Designing a nanobody against a bacterial DUF1330 domain-containing protein

This site on a bacterial DUF1330 domain-containing protein poses a problem of mixed chemistry. Nonpolar valine, proline and methionine lie among arginines, glutamates and amides, so a binder must cover greasy surface without leaving buried polar groups short of partners.

Target sequence: MKKSNDKKGYWVAKANVNSPEKQQNYGKLAEAVLEKFKGKFLIRGGRQVTKEGEEYMRNVVVEFPSYKDAVDAYESKEYQDALKVLDGGAERLYAVVEGY

Starting nanobody sequence: QVQLVESGGGLVQAGGSLRLSCAASGSVYNIFTMGWYRQAPGKERELVAAIINNGKTNYADSVKGRFTISRDNAKNTVYLQMNSLKPEDTAVYYCNFQLLRDLPFGIRLDDYWGKGTPVTVSS

This is the structural model for those sequences.
Amino acid sequence: MKKSNDKKGYWVAKANVNSPEKQQNYGKLAEAVLEKFKGKFLIRGGRQVTKEGEEYMRNVVVEFPSYKDAVDAYESKEYQDALKVLDGGAERLYAVVEGY
Amino acid sequence: QVQLVESGGGLVQAGGSLRLSCAASGSVYNIFTMGWYRQAPGKERELVAAIINNGKTNYADSVKGRFTISRDNAKNTVYLQMNSLKPEDTAVYYCNFQLLRDLPFGIRLDDYWGKGTPVTVSS
Repeated sequence: MKKSNDKKGYWVAKANVNSPEKQQNYGKLAEAVLEKFKGKFLIRGGRQVTKEGEEYMRNVVVEFPSYKDAVDAYESKEYQDALKVLDGGAERLYAVVEGY
Repeated sequence: QVQLVESGGGLVQAGGSLRLSCAASGSVYNIFTMGWYRQAPGKERELVAAIINNGKTNYADSVKGRFTISRDNAKNTVYLQMNSLKPEDTAVYYCNFQLLRDLPFGIRLDDYWGKGTPVTVSS
């Protein structure tokens, strides 16, 4: 994308997996949401070292074409249905954030 | 790539103690479970003790009260303190780590196993 004014949108999350099975099932549904709203993982459970604050097992960053896209993806029926499948299978801190 | 190395096995008299250690090296991150299994001659491999990422532990009934699992996450190391050893504890003890890995379409748990450390408890 060459447009200088296109601020991206982001899902920024920390998560601890409680149920690998529920996380897996959620992930299958969430993939379709990312595809629909053109989200792409920039960080997905990569190696980490916690320097300050509470440690979480995974960090996740998903980039979307705009803040609106990131908000719409999270609020979509499809994603909210995926969250029902997750059903406590992960403990998460989750924010939708506009990029710089 | 992950390599697990056990140590601390050996020969001990009944009633004695041993402390097993298992250190992981390589691409060790997103550890979901650290555990110890054992296999006596002619028997199936069985779980002895496990500790999951939230700190909860699980023990086989046959070792409760005698064995203690612990870990040092900074060193990617799991320990098994074995007290009041009995001849039926004789087995090869295997370290197991389960690492959570991301796939394009989900996650999986990848199992890694050590080569085992023999423990013999004489009567």

Numbering runs sequentially along each chain and follows no antibody scheme; CDR1, CDR2 and CDR3 are the nanobody's binding loops. All structures and outcomes here are computed rather than measured. Each step is compared with the template, meaning the best design so far, and substitutions carry forward only when the step improves on it.

1. Problem: Indicate whether changing aspartate 102 to tryptophan in CDR3 raises, lowers or preserves predicted binding. Solution: It lowers it. Asp102 lies against the target's Arg44 and forms salt bridges with Arg44 and Arg58. With Trp102, the binder cannot be placed reliably on the target. A bulky ring probably fits poorly where a small polar group meets these arginines. Asp102 stays.

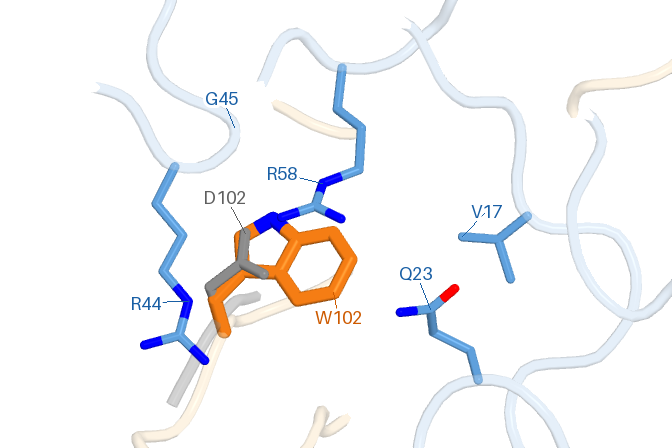
Aspartate 102 to tryptophan, with the old side chain in gray, the new one in orange, and target Val17, Gln23, Arg44, Gly45 and Arg58 in blue. These views use one predicted model apiece and draw its polar contacts as dashes; the discussion ignores those that don't recur across predictions.

2. Problem: For predicted binding, is threonine 57 to lysine in CDR2 an upgrade or a downgrade? Solution: Neither; a sideways move. Neither side chain keeps contact with the target, so the added length and charge presumably face solvent. The template is unchanged.

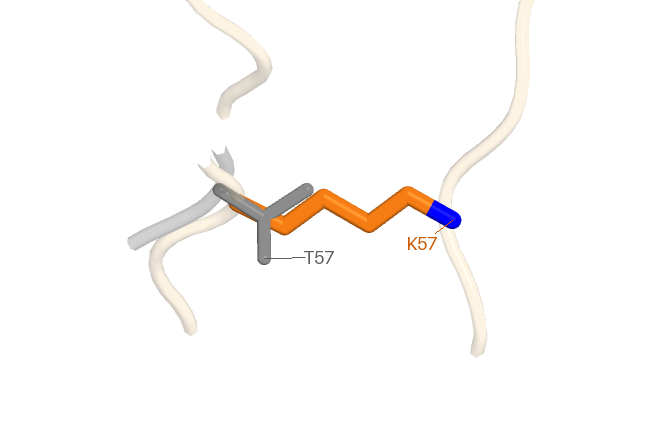
Threonine 57 to lysine, with no target residue close enough to draw.

3. Problem: Is predicted binding lost with asparagine 30 to phenylalanine in CDR1? Solution: Yes, it declines. Asn30 hydrogen-bonds to the backbone of target Gly45, whereas the variant has no dependable bound structure. Phenylalanine's rigid side chain cannot supply that bond, which may explain the loss. The substitution is dropped.

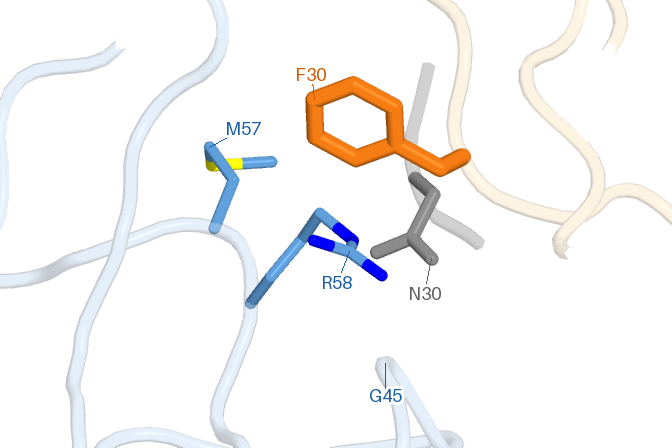
Asparagine 30 to phenylalanine, beside target Gly45, Met57 and Arg58.

4. Problem: Would serine 27 to tyrosine and tyrosine 29 to leucine in CDR1, with leucine 100 to phenylalanine in CDR3, help or hurt the modelled interaction? Solution: Hurt. In the template, Ser27 grazes target Arg47, Tyr29 rests on Gly46 and Arg47, and Leu100 covers Val17 and Met57. The variant's placement is uncertain. Reshaping these side chains could spoil the fit, but no single substitution can be blamed, and none is kept.

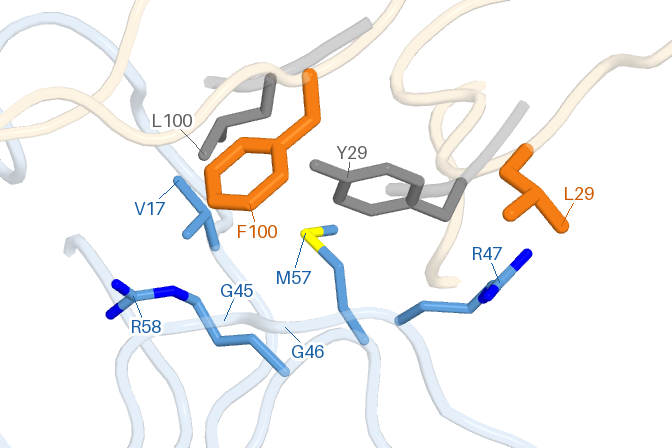
Leucine 100 to phenylalanine and tyrosine 29 to leucine, with target Val17, Gly45, Gly46, Arg47, Met57 and Arg58.

5. Problem: Say what tyrosine 29 to arginine does to predicted affinity. Solution: It lowers it. The CDR1 ring that lies against target Gly46 and Arg47 is gone, and no convincing complex emerges. A positive charge so near Arg47 may be repelled. Tyr29 remains.

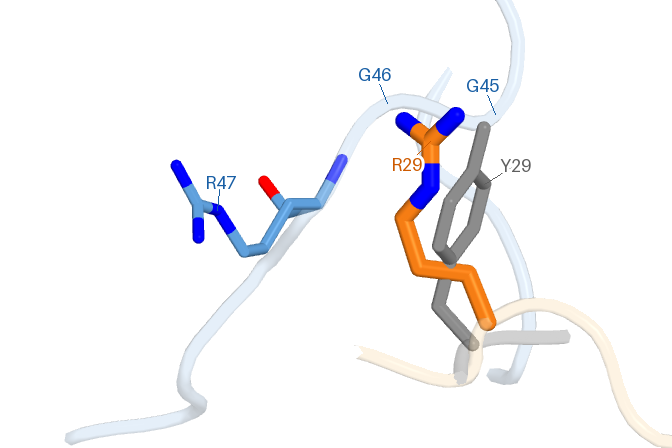
Tyrosine 29 to arginine, beside target Gly45, Gly46 and Arg47.

6. Problem: Indicate whether phenylalanine 32 to tyrosine in CDR1, with proline 104 to isoleucine in CDR3, raises, lowers or preserves computed binding. Solution: It preserves it. Tyr32 keeps the ring's contact with target Pro20 and adds a hydrogen bond to the Asn18 backbone. Ile104, like proline, bonds to target Arg44 through its own backbone. The added bond may only repay the cost of shedding water. Neither substitution is kept.

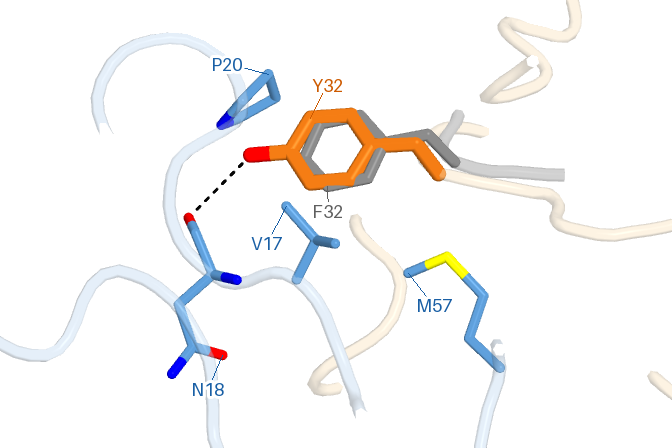
Phenylalanine 32 to tyrosine, with target Val17, Asn18, Pro20 and Met57.

7. Problem: For predicted binding, is leucine 103 to phenylalanine in CDR3 an upgrade or a downgrade? Solution: Neither. Both residues reach target Arg44 through a backbone hydrogen bond, which plausibly makes the side chain secondary. The binder's Leu100 gains contact with target Pro20, without evident benefit. The template stands.

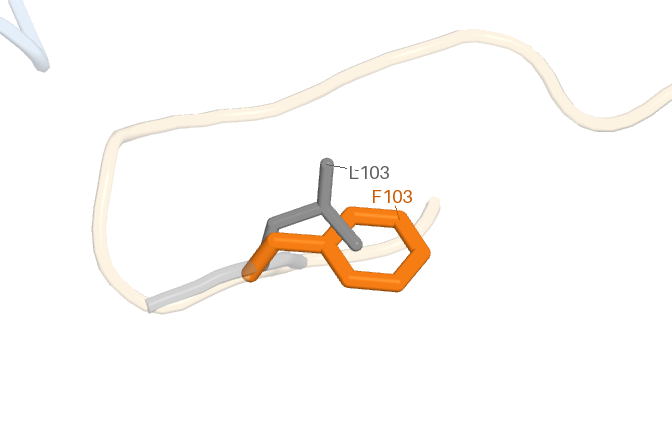
Leucine 103 to phenylalanine, with no target residue near enough to show.

8. Problem: Is modelled binding lost with aspartate 102 to glutamine and glycine 106 to tryptophan in CDR3? Solution: No, it is preserved. The salt bridges go, but Gln102 still lies against target Arg44 and hydrogen-bonds to Arg58. Gly106 skims target Gln24 and Arg44, Trp106 skims only Gln24, and Leu100 again picks up target Pro20. A neutral polar residue seems adequate at 102, although compensation by Trp106 cannot be excluded. Neither is carried forward.

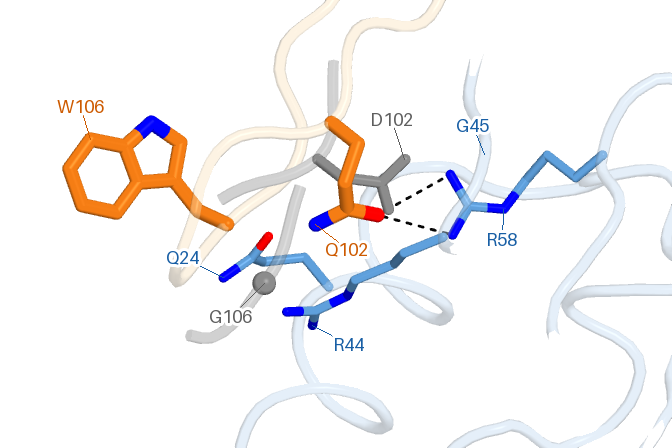
Aspartate 102 to glutamine and glycine 106 to tryptophan, with target Gln24, Arg44, Gly45 and Arg58.

9. Problem: Would proline 104 to glycine help or hurt the predicted interaction? Solution: Neither, really. The backbone hydrogen bond to target Arg44 survives, as it does with isoleucine. This part of CDR3 apparently does not depend on proline's rigidity. The template keeps Pro104.

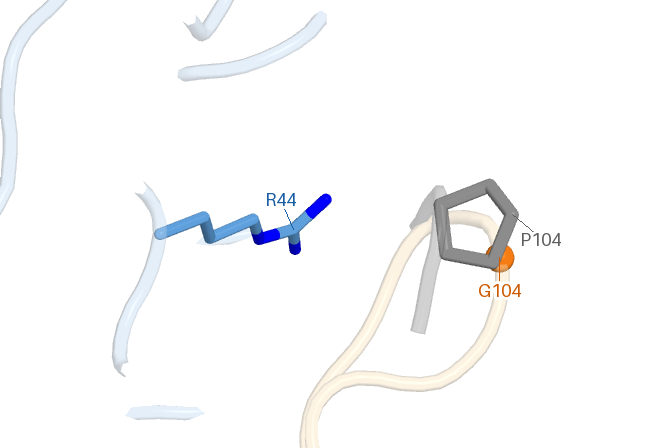
Proline 104 to glycine, beside target Arg44.

10. Problem: Say what lysine 56 to arginine in CDR2 does to computed affinity. Solution: It leaves it about the same. One positive side chain replaces another, and neither engages the target consistently. Lys56 stays.

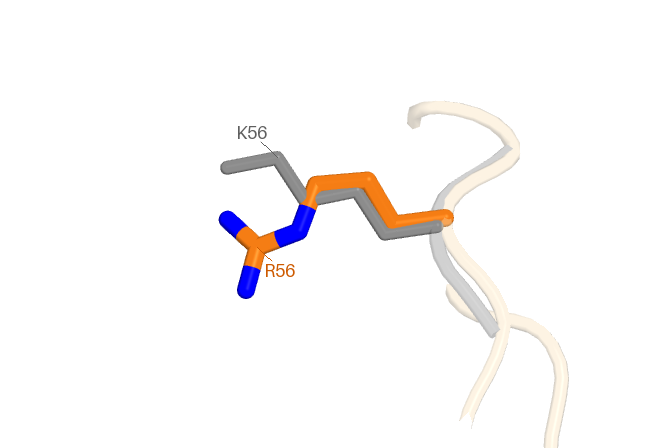
Lysine 56 to arginine, with no target residue within drawing range.

11. Problem: Indicate whether asparagine 30 to glutamine in CDR1 raises, lowers or preserves predicted binding. Solution: It raises it. Gln30 retains the hydrogen bond to the target's Gly45 backbone, adds another to Arg58, and settles against Gly45, Met57 and Arg58. The extra methylene seems to extend its reach while keeping the amide chemistry that phenylalanine lacks. This variant becomes the template.

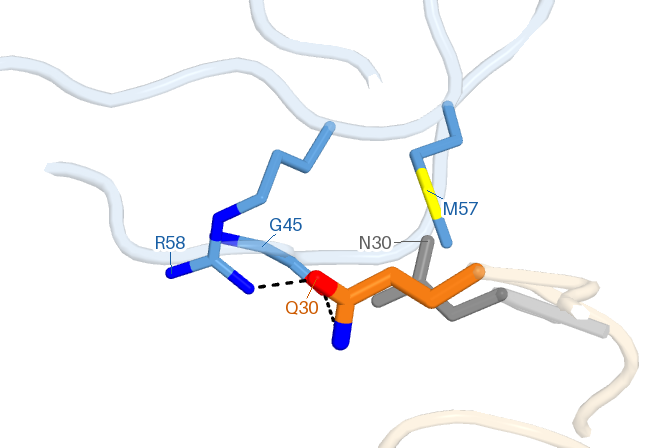
Asparagine 30 to glutamine, beside target Gly45, Met57 and Arg58.

12. Problem: For modelled binding, is phenylalanine 105 to asparagine with isoleucine 107 to leucine, both in CDR3, an upgrade or a downgrade? Solution: An upgrade. Phe105 only brushes target Gln24 and Glu31 in this template, and Asn105 makes no lasting contact. Leu107 keeps isoleucine's packing against target Gln23 and Gln24 and its backbone hydrogen bond to Gln24, but leaves Pro20, which the binder's Leu100 now meets. Removing an underused greasy ring or reseating the loop could each contribute. Both substitutions enter the template.

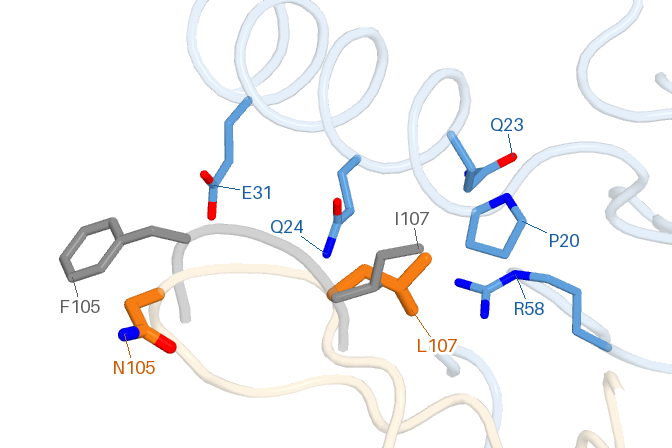
Isoleucine 107 to leucine and phenylalanine 105 to asparagine, with target Pro20, Gln23, Gln24, Glu31 and Arg58.

13. Problem: Is predicted binding lost with asparagine 53 to glutamine in CDR2? Solution: No, it is gained. Like Asn53, Gln53 hydrogen-bonds to the target's Val17 backbone and touches Met57. It also packs against Val17 and hydrogen-bonds to Asn18. Again, a longer amide appears to find new partners without giving up the old. Gln53 is carried forward.

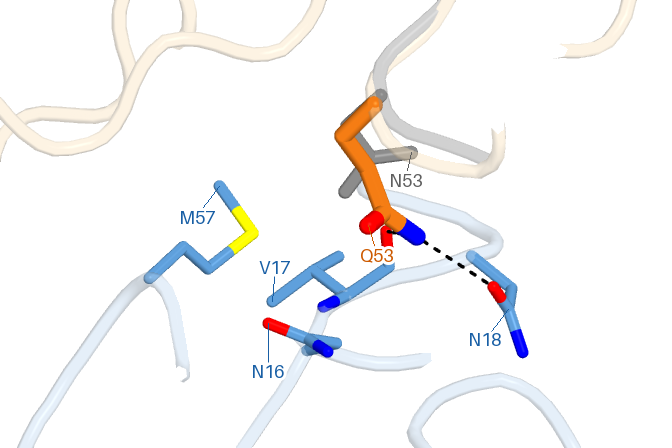
Asparagine 53 to glutamine, with target Asn16, Val17, Asn18 and Met57.

14. Problem: Would asparagine 54 to threonine in CDR2 help or hurt the computed interaction? Solution: Hurt. Either residue merely grazes target Asn18, but with threonine the neighbouring Gln53 loses its packing against target Val17. Threonine branches close to the backbone and may restrict the loop's shape, making the damage indirect. It is not kept.

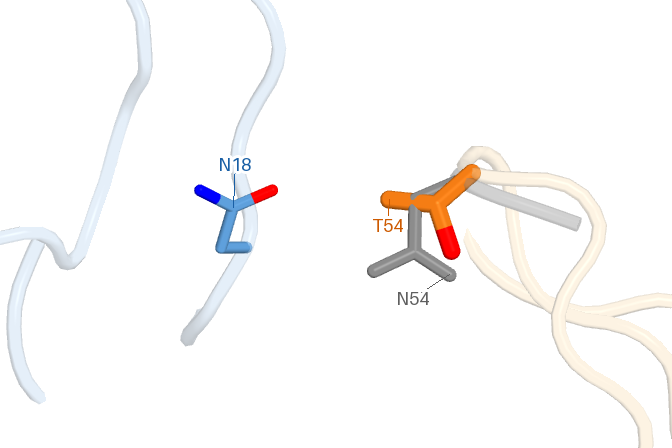
Asparagine 54 to threonine, beside target Asn18.

15. Problem: Say what asparagine 54 to glycine in CDR2, with leucine 100 to methionine and glycine 106 to glutamine in CDR3, does to predicted affinity. Solution: It raises it. Position 54 shifts its light touch from target Asn18 to Asn16. Met100 keeps target Val17 but gives up Pro20 and Met57, while position 106, previously free, brushes Gln24 and Glu31. Elsewhere, the binder's Ile31, Phe32 and Gln53 gain packing against target Met57, Val17 and Asn16, respectively. Tyr29 leaves target Gly46 and Arg47, and Gln30 leaves Met57. Flexible glycine and methionine may let the loops resettle, but the credit cannot be divided. All three join the template.

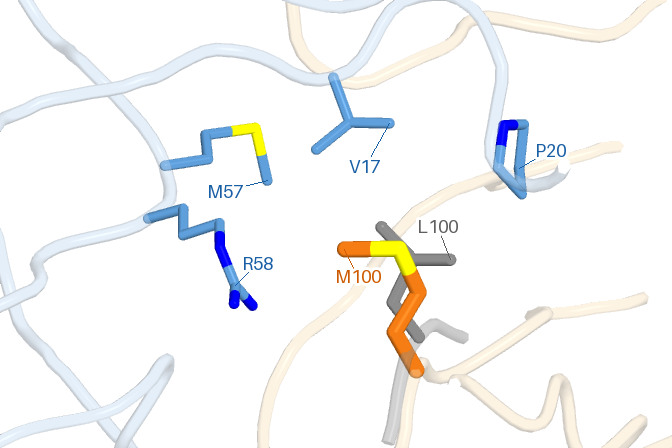
Leucine 100 to methionine, with target Val17, Pro20, Met57 and Arg58.

16. Problem: Indicate whether threonine 57 to isoleucine in CDR2 raises, lowers or preserves modelled binding. Solution: It preserves it. Isoleucine, like threonine and lysine here, finds no steady partner on the target, suggesting that this position lies outside the interface. Thr57 remains.

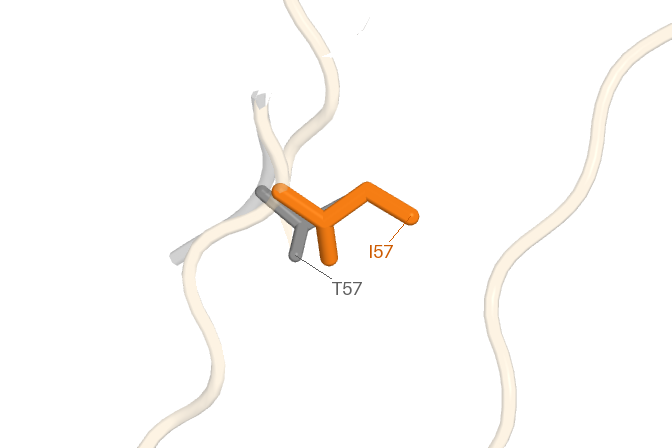
Threonine 57 to isoleucine, with no target residue close enough to draw.

17. Problem: For predicted binding, is phenylalanine 32 to methionine in CDR1 with leucine 109 to aspartate in CDR3 an upgrade or a downgrade? Solution: A large downgrade. Met32 retains the ring's contacts with target Val17 and Pro20 but loses Asn18. Leu109 rests on Pro20, whereas Asp109 holds no contact. The binder shifts, bringing Tyr29 onto target Arg47 and Ile52 onto Asn18 and Pro20, while Gln30, Ile31 and Gln53 lose packing against target Arg58, Met57 and Asn16, respectively. A carboxylate probably suits the nonpolar proline poorly, though losing the ring may also matter. Both substitutions are dropped.

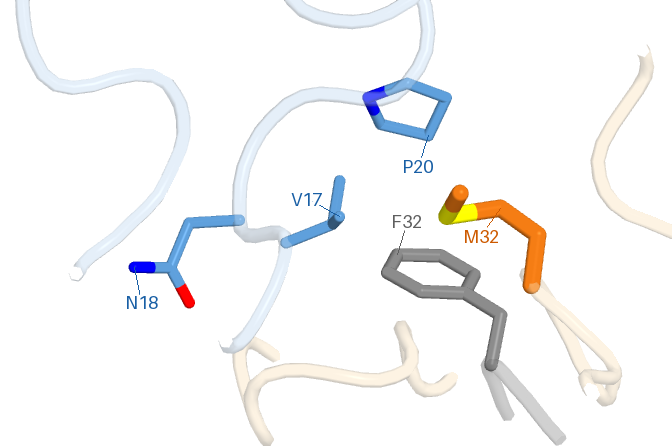
Phenylalanine 32 to methionine, with target Val17, Asn18 and Pro20.

The best design is the template from step 15, predicted to bind far better than the starting nanobody. It carries Gln30, Gln53, Gly54, Met100, Asn105, Gln106 and Leu107.

Final sequence: QVQLVESGGGLVQAGGSLRLSCAASGSVYQIFTMGWYRQAPGKERELVAAIIQGGKTNYADSVKGRFTISRDNAKNTVYLQMNSLKPEDTAVYYCNFQLMRDLPNQLRLDDYWGKGTPVTVSS

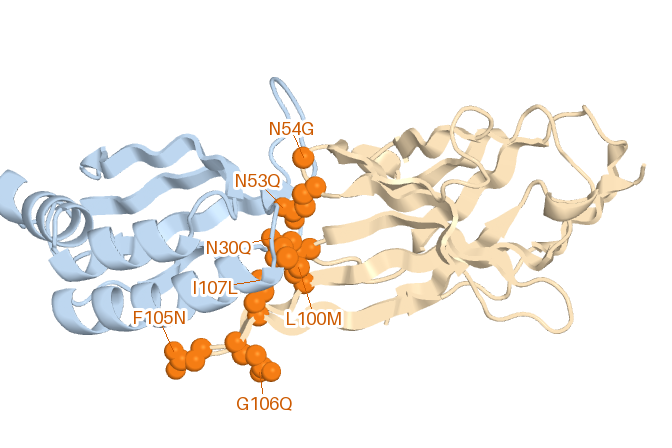
The whole final complex, with the target in pale blue, the binder in pale orange, and side chains that differ from the start as orange spheres.

The predictions favor nonpolar cover for the target's nonpolar patch: binder Phe32 and Met100 on Val17, Ile31 on Met57, and Phe32, Leu107 and Leu109 on Pro20. Around it they favor long amides, and the glutamines at binder positions 30 and 53 are the only gains traced to single substitutions. In the final complex, these hydrogen-bond to target Arg58 and the Val17 backbone, respectively.

Binder position 102 suits a modestly sized polar partner for target Arg44 and Arg58, either aspartate or possibly glutamine. The backbones of Asn105 and Leu107 bond to target Glu31 and Gln24, respectively, and the framework's Asn73, never varied, hydrogen-bonds to target Glu55. Glycine at 54 belongs to a favorable combination, while the substitutions tried at binder positions 56, 57, 103 and 104 make little predicted difference.

The predictions disfavor bulky aromatics at binder positions 30 and 102, arginine at 29 and threonine at 54. They also disfavor Tyr27, Leu29 and Phe100 as a set and, most strongly, Met32 combined with Asp109 beside the target's Pro20.